The target, a copper amine oxidase N-terminal domain-containing protein from Paenibacillaceae, poses a mixed chemical problem. Its site combines exposed strand edges, whose backbone groups can accept and donate hydrogen bonds, with nonpolar side chains and many acidic ones. A binder has to make up for the water it displaces from all of these.

Target sequence: MKLDSTSAAVDEQAYTLEVAPFTLEGRTMVPIRFIGEALGAKVDWNAEARRVTLTKDDIKIELVIDQKDAYVNGALHVLDSPAVIREGITLVPVRFVSESMKMKVFFDDGEIVITDAKEQTGK

Starting design, a 67-residue minibinder: QSFRGFSREELIRIARRVRRENRAIAYRRRIPLKDGREGWLYLLIGPDPEDDSPDGALIIAFIRPIQ

The two are predicted to dock like this:
């Protein structure tokens, strides 16, 4: 197959996700495992509260499954699309989580690029 | 190149695979950043739900410096 048997193994780390990204109420949803690793954020799950917490540096994001109220360092943000569980996988809105972690998000038909583009102090 | 060291042909092959299998593939690799630091590229490629062509893929890329 292609990612051929030797070159892909040398040049990249790759894995398959059982749930693909999808659009929910106009927001792109991604698996928590991917975005946690991509941001370098710690991900905690509280089963009783059905709450996911992402922490990086001095930023803490709290999302509750199926609830549109989210908290960033204790401040309320009302989401268009809540975090959801699909086929046992937690998915979260990629833009909200990325921007809350102070990343810049660029959209172009079929492409979403998220960068730590602090070319100014960014305030 | 257009996605930090992935050729256009490679991206097309991955797109066709994810559509055929209705799954997503995640990649991580080291890349050079524009300012000379090393960075991580985290790439997620899956079917584009709004484009049903054989090459229709949603591509999500995170780029951040390695601390």
């Amino acid at each position: 197959m292609k990612l051929d048997s030797t070159s892909a193994a040398v040049d990249e780390q790759a894995y398959t996700l059982e749930v693909a990204p999808f659009t929910l109420e106009g927001r792109t949803m991604v698996p928590i495992r991917f975005i946690g690793e991509a941001l370098g954020a710690k991900v905690d799950w509280n089963a009783e509260a059905r709450r996911v917490t992402l922490t990086k540096d001095d930023i803490k994001i709290e999302l509750v499954i199926d609830q549109k109220d989210a908290y960033v360092n204790g401040a309320l943000h009302v989401l268009d699309s809540p975090a959801v569980i699909r086929e046992g996988i937690t998915l979260v809105p990629v833009r909200f989580v990325s921007e809350s972690m102070k990343m810049k998000v660029f959209f172009d038909d079929g492409e979403i690029v998220i960068t730590d583009a602090k070319e100014q102090t960014g305030k | 190149q257009s996605f930090r060291g992935f050729s256009r042909e490679e991206l097309i092959r991955i797109a066709r695979r994810v559509r055929r299998e209705n799954r997503a593939i995640a990649y991580r690799r080291r890349i050079p950043l524009k300012d000379g630091r090393e960075g991580w590229l985290y790439l997620l490629i899956g079917p584009d739900p709004e484009d049903d062509s054989p090459d229709g893929a949603l591509i999500i890329a995170f780029i951040r410096p390695i601390q």

All structures and binding outcomes here are computed predictions, not measurements. Each round makes replacements in the parent sequence, the best design up to that point, and is judged against it.

## Round 1: Leu43Ile

With Leu43Ile, computed binding goes down sharply. The binder's Leu43, in its second strand, only grazes the target's Phe34, and the variant cannot be placed reliably on the target. So small a contact does not explain the loss; branching nearer the backbone may disturb the binder's own packing.

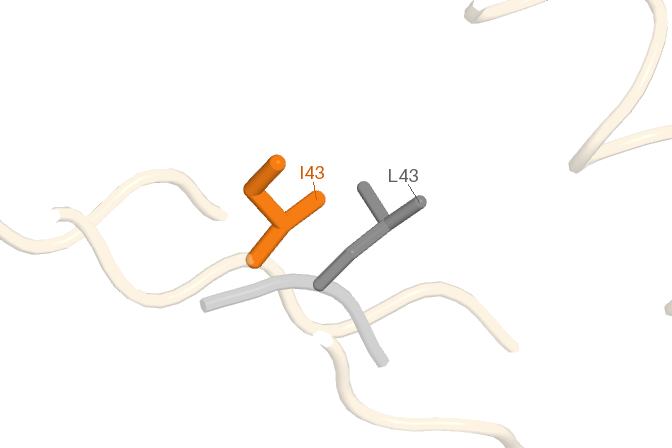
Leu43Ile, with the old side chain gray and the new one orange; target residues, blue in close-ups, are too distant to appear here. In every panel, a dashed line is a polar contact in that particular model; the text goes by what most predictions agree on, which may be fewer bonds.

## Round 2: Ala57His

Ala57His has a strongly negative predicted effect. Ala57, in the binder's third strand, lightly brushes the target's Gly110, while the histidine variant has no dependable binding arrangement. There may be too little room for a ring.

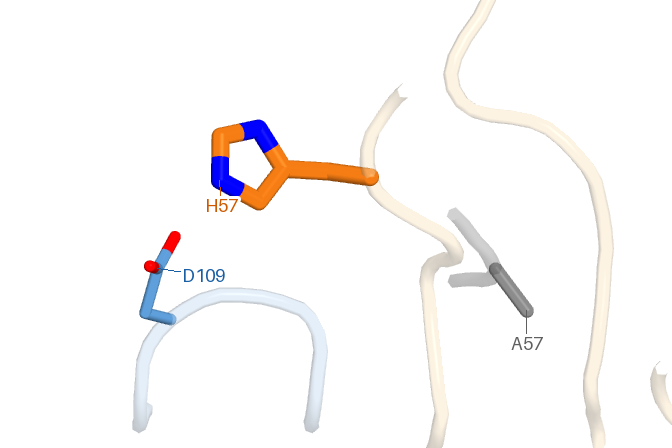
Ala57His, with the variant overlaid on the parent's pose, beside the target's Asp109.

## Round 3: Pro49Tyr

Pro49Tyr leaves predicted binding essentially unchanged. The binder's loop proline just reaches the target's Thr23, and tyrosine finds no lasting partner. Elsewhere, binder Ile59 gains contact with the target's Glu111, while binder Ile63 loses its backbone hydrogen bond to the target's Asp116. The parent sequence stays.

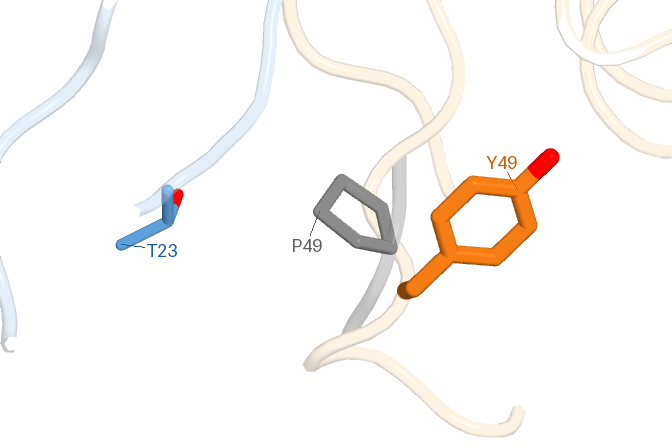
Pro49Tyr and the target's Thr23.

## Round 4: Phe62Leu

Predicted binding is improved by Phe62Leu. From the binder's third strand, phenylalanine sits against the target's Phe34, Ile35, Ala38, Leu39, Val94 and Ile114. Leucine keeps Ala38, Leu39 and Ile114, gives up the others and reaches Met103. A smaller, more flexible nonpolar group may fit this pocket with less strain. The variant becomes the parent sequence.

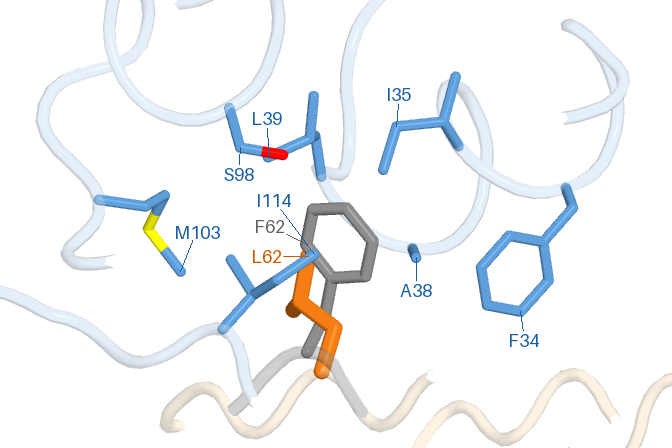
Phe62Leu among the target's Phe34, Ile35, Ala38, Leu39, Met103 and Ile114.

## Round 5: Arg17Lys

After Arg17Lys, computed binding holds about level. Arg17, on the binder's first helix, makes only glancing contact with the target's Thr16. Lysine preserves the charge but has no persistent contact, so little seems at stake. It is not kept.

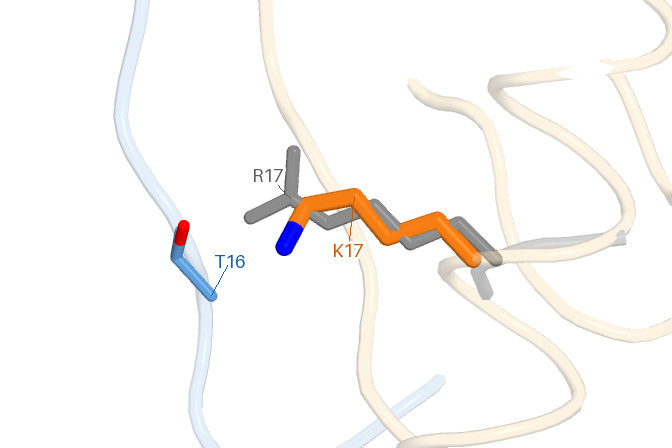
Arg17Lys near the target's Thr16.

## Round 6: Arg37His

The predicted effect of Arg37His is neutral. Arg37, in the binder's second strand, forms a salt bridge with the target's Glu119 that histidine does not replace. Water may compete well enough for these charges that the pair is worth little. The parent sequence retains arginine.

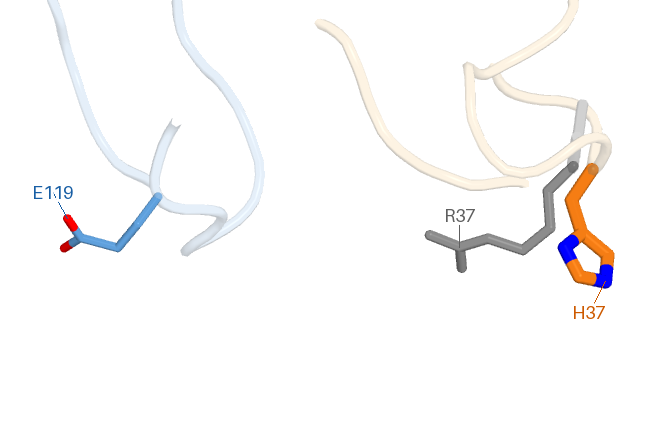
Arg37His and the target's Glu119.

## Round 7: Ala24Met

Ala24Met reduces predicted binding. Ala24, in the binder's first strand, bonds backbone to backbone with the target's Leu17 and rests against Leu17 and Ala20. Methionine retains all this and reaches the target's Val19, Pro21 and Pro31, but binder Leu44 loses contact with that same Pro21. The longer side chain may crowd its neighbor, so alanine stays.

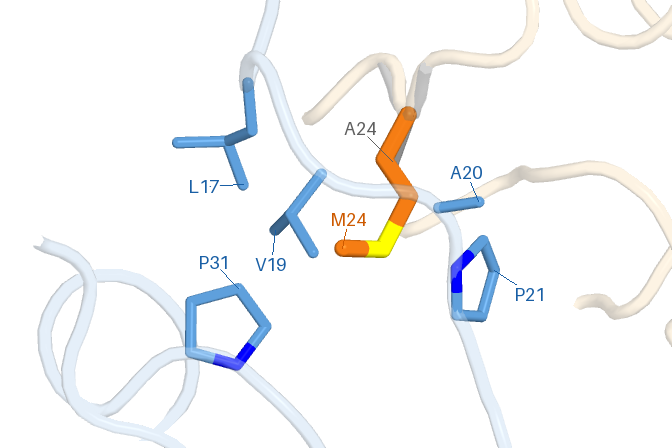
Ala24Met beside the target's Leu17, Val19, Ala20, Pro21 and Pro31.

## Round 8: Lys34Leu

Lys34Leu makes no appreciable difference to computed binding. Neither side chain at this binder loop position engages the target consistently, which probably explains why the charge is dispensable. The replacement is dropped.

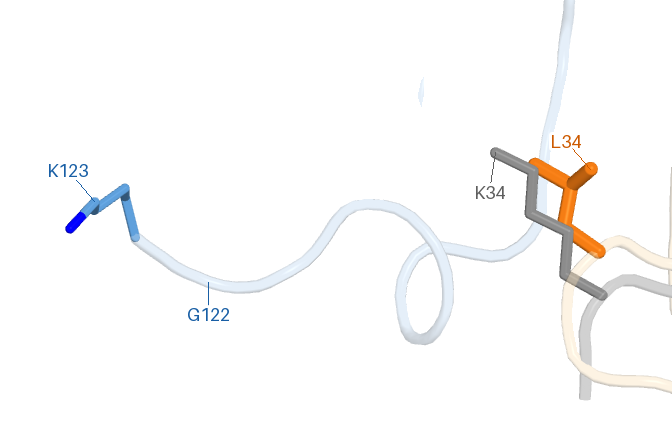
Lys34Leu near the target's Gly122 and Lys123.

## Round 9: Arg4Tyr

With Arg4Tyr, computed binding goes up. Arginine, in the binder's N-terminal loop, scarcely meets the target's Val113. Tyrosine lies against the target's Glu111 and hydrogen-bonds to it. A ring tipped with a hydroxyl plausibly suits glutamate by covering its carbon chain while offering a polar partner. Tyr4 joins the parent sequence.

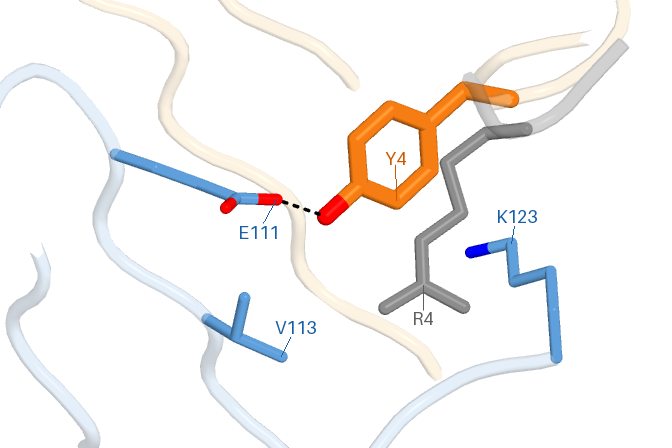
Arg4Tyr with the target's Glu111, Val113 and Lys123.

## Round 10: Ala26Pro

Predicted binding is about the same with Ala26Pro. Ala26, in the binder's first strand, forms a backbone hydrogen bond with the target's Tyr15 and contacts Tyr15 and Phe34. Proline, lacking an amide hydrogen, loses the bond and only skims both rings. Binder Arg28 also lets go of the target's Gln13, and binder Arg23 of Thr16. These losses leave the neutral result unexplained, and alanine remains.

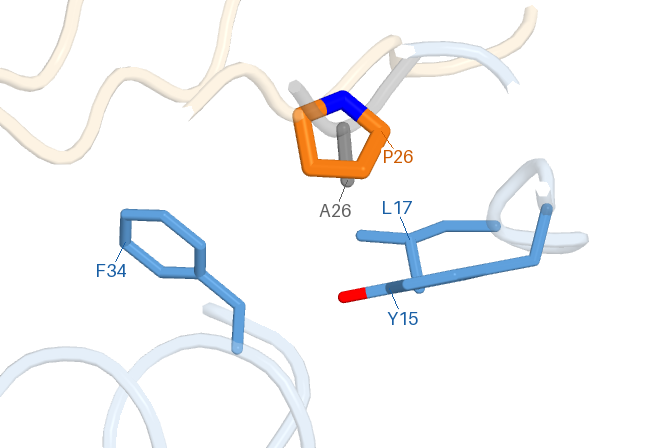
Ala26Pro beside the target's Tyr15, Leu17 and Phe34.

## Round 11: Pro49Ser

For Pro49Ser, the predicted effect is negative. In this parent sequence, the binder's loop proline rests on the target's Phe22, whereas serine holds no stable contact. Binder Tyr4 also loses its hydrogen bond to the target's Glu111, and binder Leu58 leaves the target's Gly110 and Ile112. Tyrosine was tolerated here in an earlier parent, so proline may not be essential, but small, polar serine might let the loop shift. Proline stays.

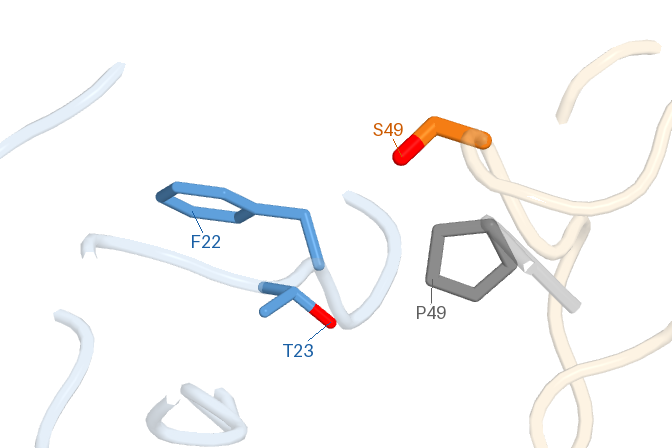
Pro49Ser near the target's Phe22 and Thr23.

## Round 12: Tyr42Leu/Ala61Ile

Tyr42Leu/Ala61Ile greatly reduces predicted binding. In the binder's second strand, Tyr42 covers the target's helical Phe34, Glu37 and Ala38; leucine misses Phe34. In the third strand, Ile61 keeps alanine's backbone bonds to the target's Ile112 and Ile114 and adds contact with Val113. The salt bridge from binder Arg30 to the target's Asp11 disappears, as does binder Tyr4's hydrogen bond. Lost aromatic packing or added bulk could be responsible, and neither replacement is kept.

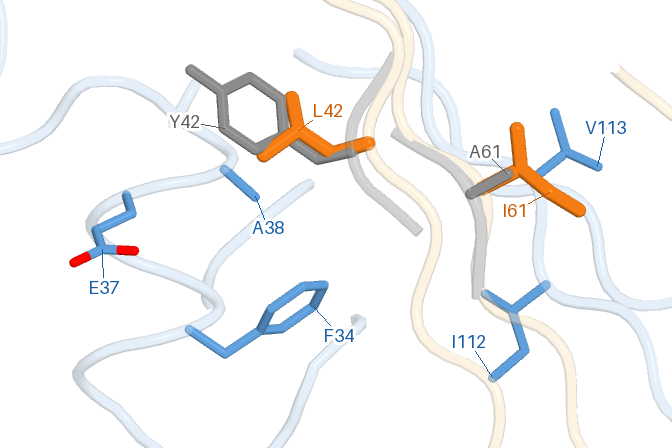
Tyr42Leu/Ala61Ile with the target's Phe34, Glu37, Ala38, Ile112 and Val113.

## Round 13: Leu62Lys

Computed binding falls steeply with Leu62Lys. The binder's lysine still touches the target's Ala38, Met103 and Ile114, but trades Leu39 for Thr115 and a salt bridge to Asp116. Binder Ile63 and Arg64 lose hydrogen bonds to the backbone of the target's Ile114 and Ala38, respectively. The salt bridge probably cannot repay the cost of putting a charge by this nonpolar pocket. Leucine is retained.

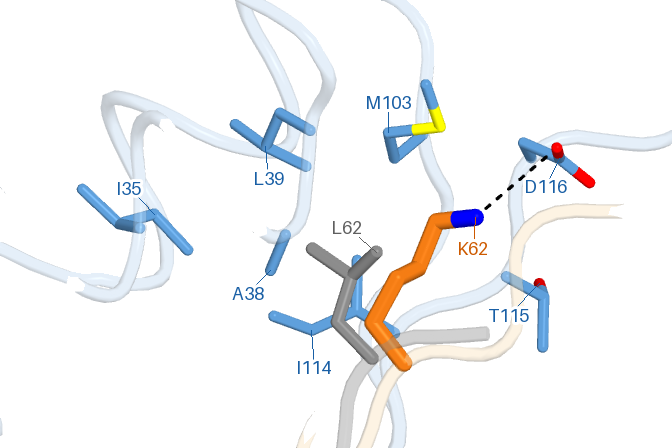
Leu62Lys among the target's Ala38, Leu39, Met103, Ile114, Thr115 and Asp116.

## Round 14: Arg23Ile/Pro47Ala

Arg23Ile/Pro47Ala has a positive predicted effect. The binder's loop residue Arg23 contacts the target's Thr16 and forms a salt bridge with Glu18; isoleucine lies against both without the charge. In the binder's second strand, Pro47 rests on the target's Ala20, while alanine only brushes Pro21. Better nonpolar packing or a freer backbone might help, but the contributions cannot be separated. Both enter the parent sequence.

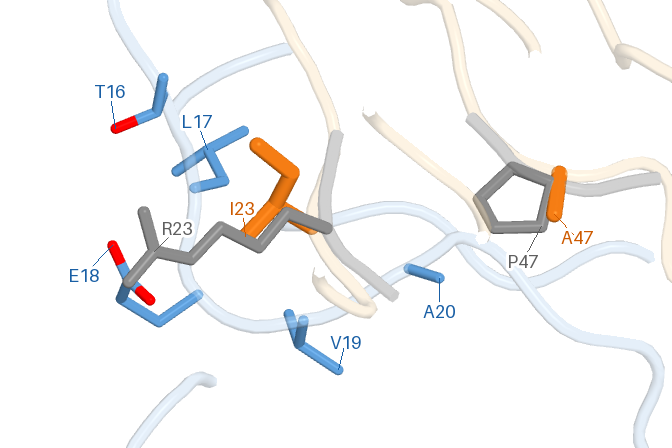
Arg23Ile/Pro47Ala along the target's Thr16, Leu17, Glu18, Val19 and Ala20.

## Round 15: Arg28Tyr

Arg28Tyr yields no clear change in predicted binding. At this position in the binder's first strand, both residues contact the target's Gln13 and bond to its backbone. Tyrosine also reaches the target's Tyr15, apparently to little benefit, and is not adopted.

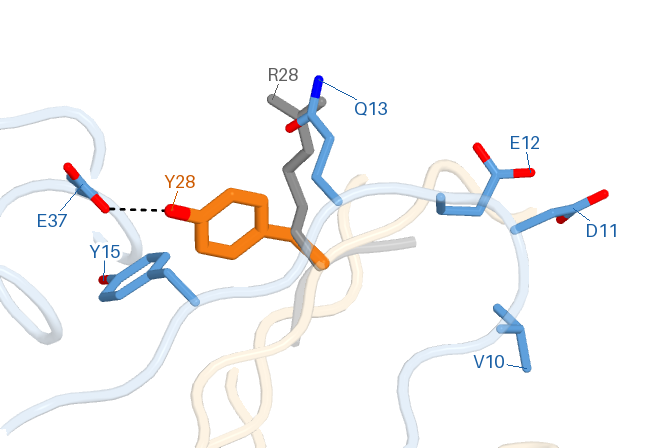
Arg28Tyr near the target's Asp11, Glu12, Gln13 and Tyr15.

## Round 16: Tyr4Lys/Ile25Gly

With Tyr4Lys/Ile25Gly, predicted binding is much reduced. The binder's Lys4 loses tyrosine's packing and hydrogen bond with the target's Glu111, consistent with arginine's poorer showing here. Binder Ile25 only skims the target's Tyr15 and Thr16, and glycine just Tyr15, but glycine could destabilize the first strand. Binder Pro49 and Glu50 also leave the target's Phe22 and Thr23. Either replacement could be at fault, and both are discarded.

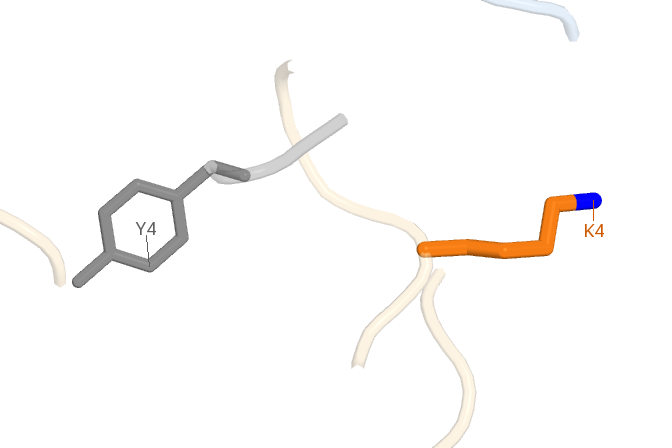
Tyr4Lys, with the parent overlaid on the new pose and no target residue near enough to draw.

## Round 17: Arg28Glu

Computed binding stays roughly where it was after Arg28Glu. The binder's glutamate keeps the backbone bond to the target's Gln13 but no longer packs against it, and binder Arg30 loses its salt bridge to the target's Asp11. With arginine, tyrosine and glutamate all tolerated, position 28 appears to contribute mainly through its backbone. The parent sequence stands.

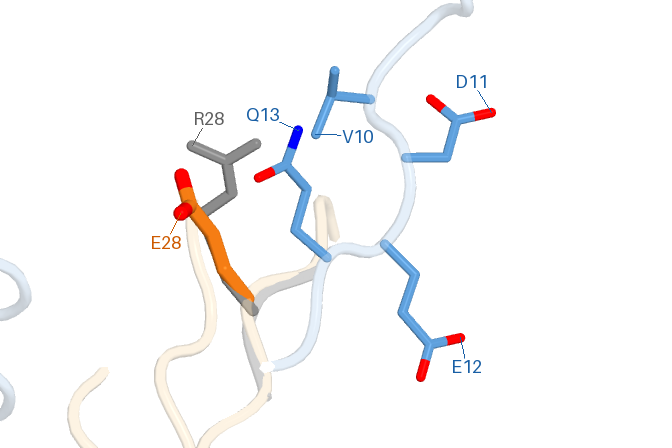
Arg28Glu near the target's Val10, Asp11, Glu12 and Gln13.

## What the predictions favor

The best design carries Arg4Tyr/Arg23Ile/Pro47Ala/Phe62Leu. Its interface is modelled with confidence, and its predicted binding is far better than the starting design's.

Final sequence: QSFYGFSREELIRIARRVRRENIAIAYRRRIPLKDGREGWLYLLIGADPEDDSPDGALIIALIRPIQ

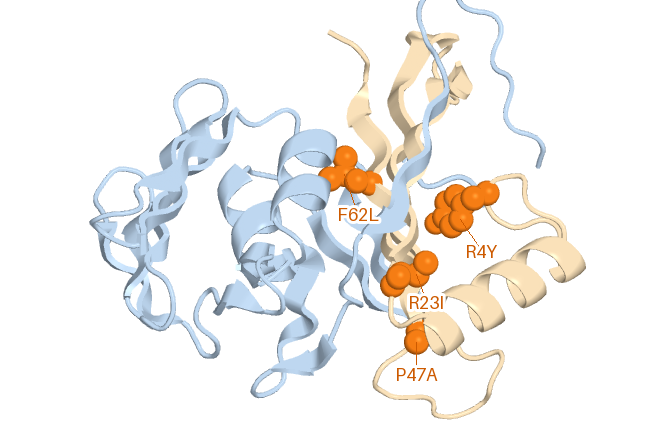
The final complex, with the target pale blue, the binder pale orange and side chains differing from the start as orange spheres.

The predictions favor a binder that pairs with both target strand edges. Binder positions 24, 26, 28 and 30 bond to the backbone from Leu17 to Asp11, while 59, 61 and 63 follow Gly110 to Ile114. The first pairing tolerates some local disruption.

Between these edges, binder position 62 favors leucine over phenylalanine, and strongly over lysine, against the target's Ala38, Leu39, Met103 and Ile114. Position 4 favors tyrosine for the target's Glu111, and Ile23 with Ala47 is favored as a pair. Small side chains are preferred at binder positions 24 and 57, and Leu43 and Pro49 are best retained. The binder's Tyr42, Ala61 and Ile25 are also prudent to keep, though each was replaced only alongside another residue.

Binder positions 17, 28, 34 and 37 tolerate the replacements tried. The changes to avoid are charge in the nonpolar pocket, extra bulk in tight spaces, and replacements that merely add a contact or salt bridge while unsettling the predicted fit of their neighbors.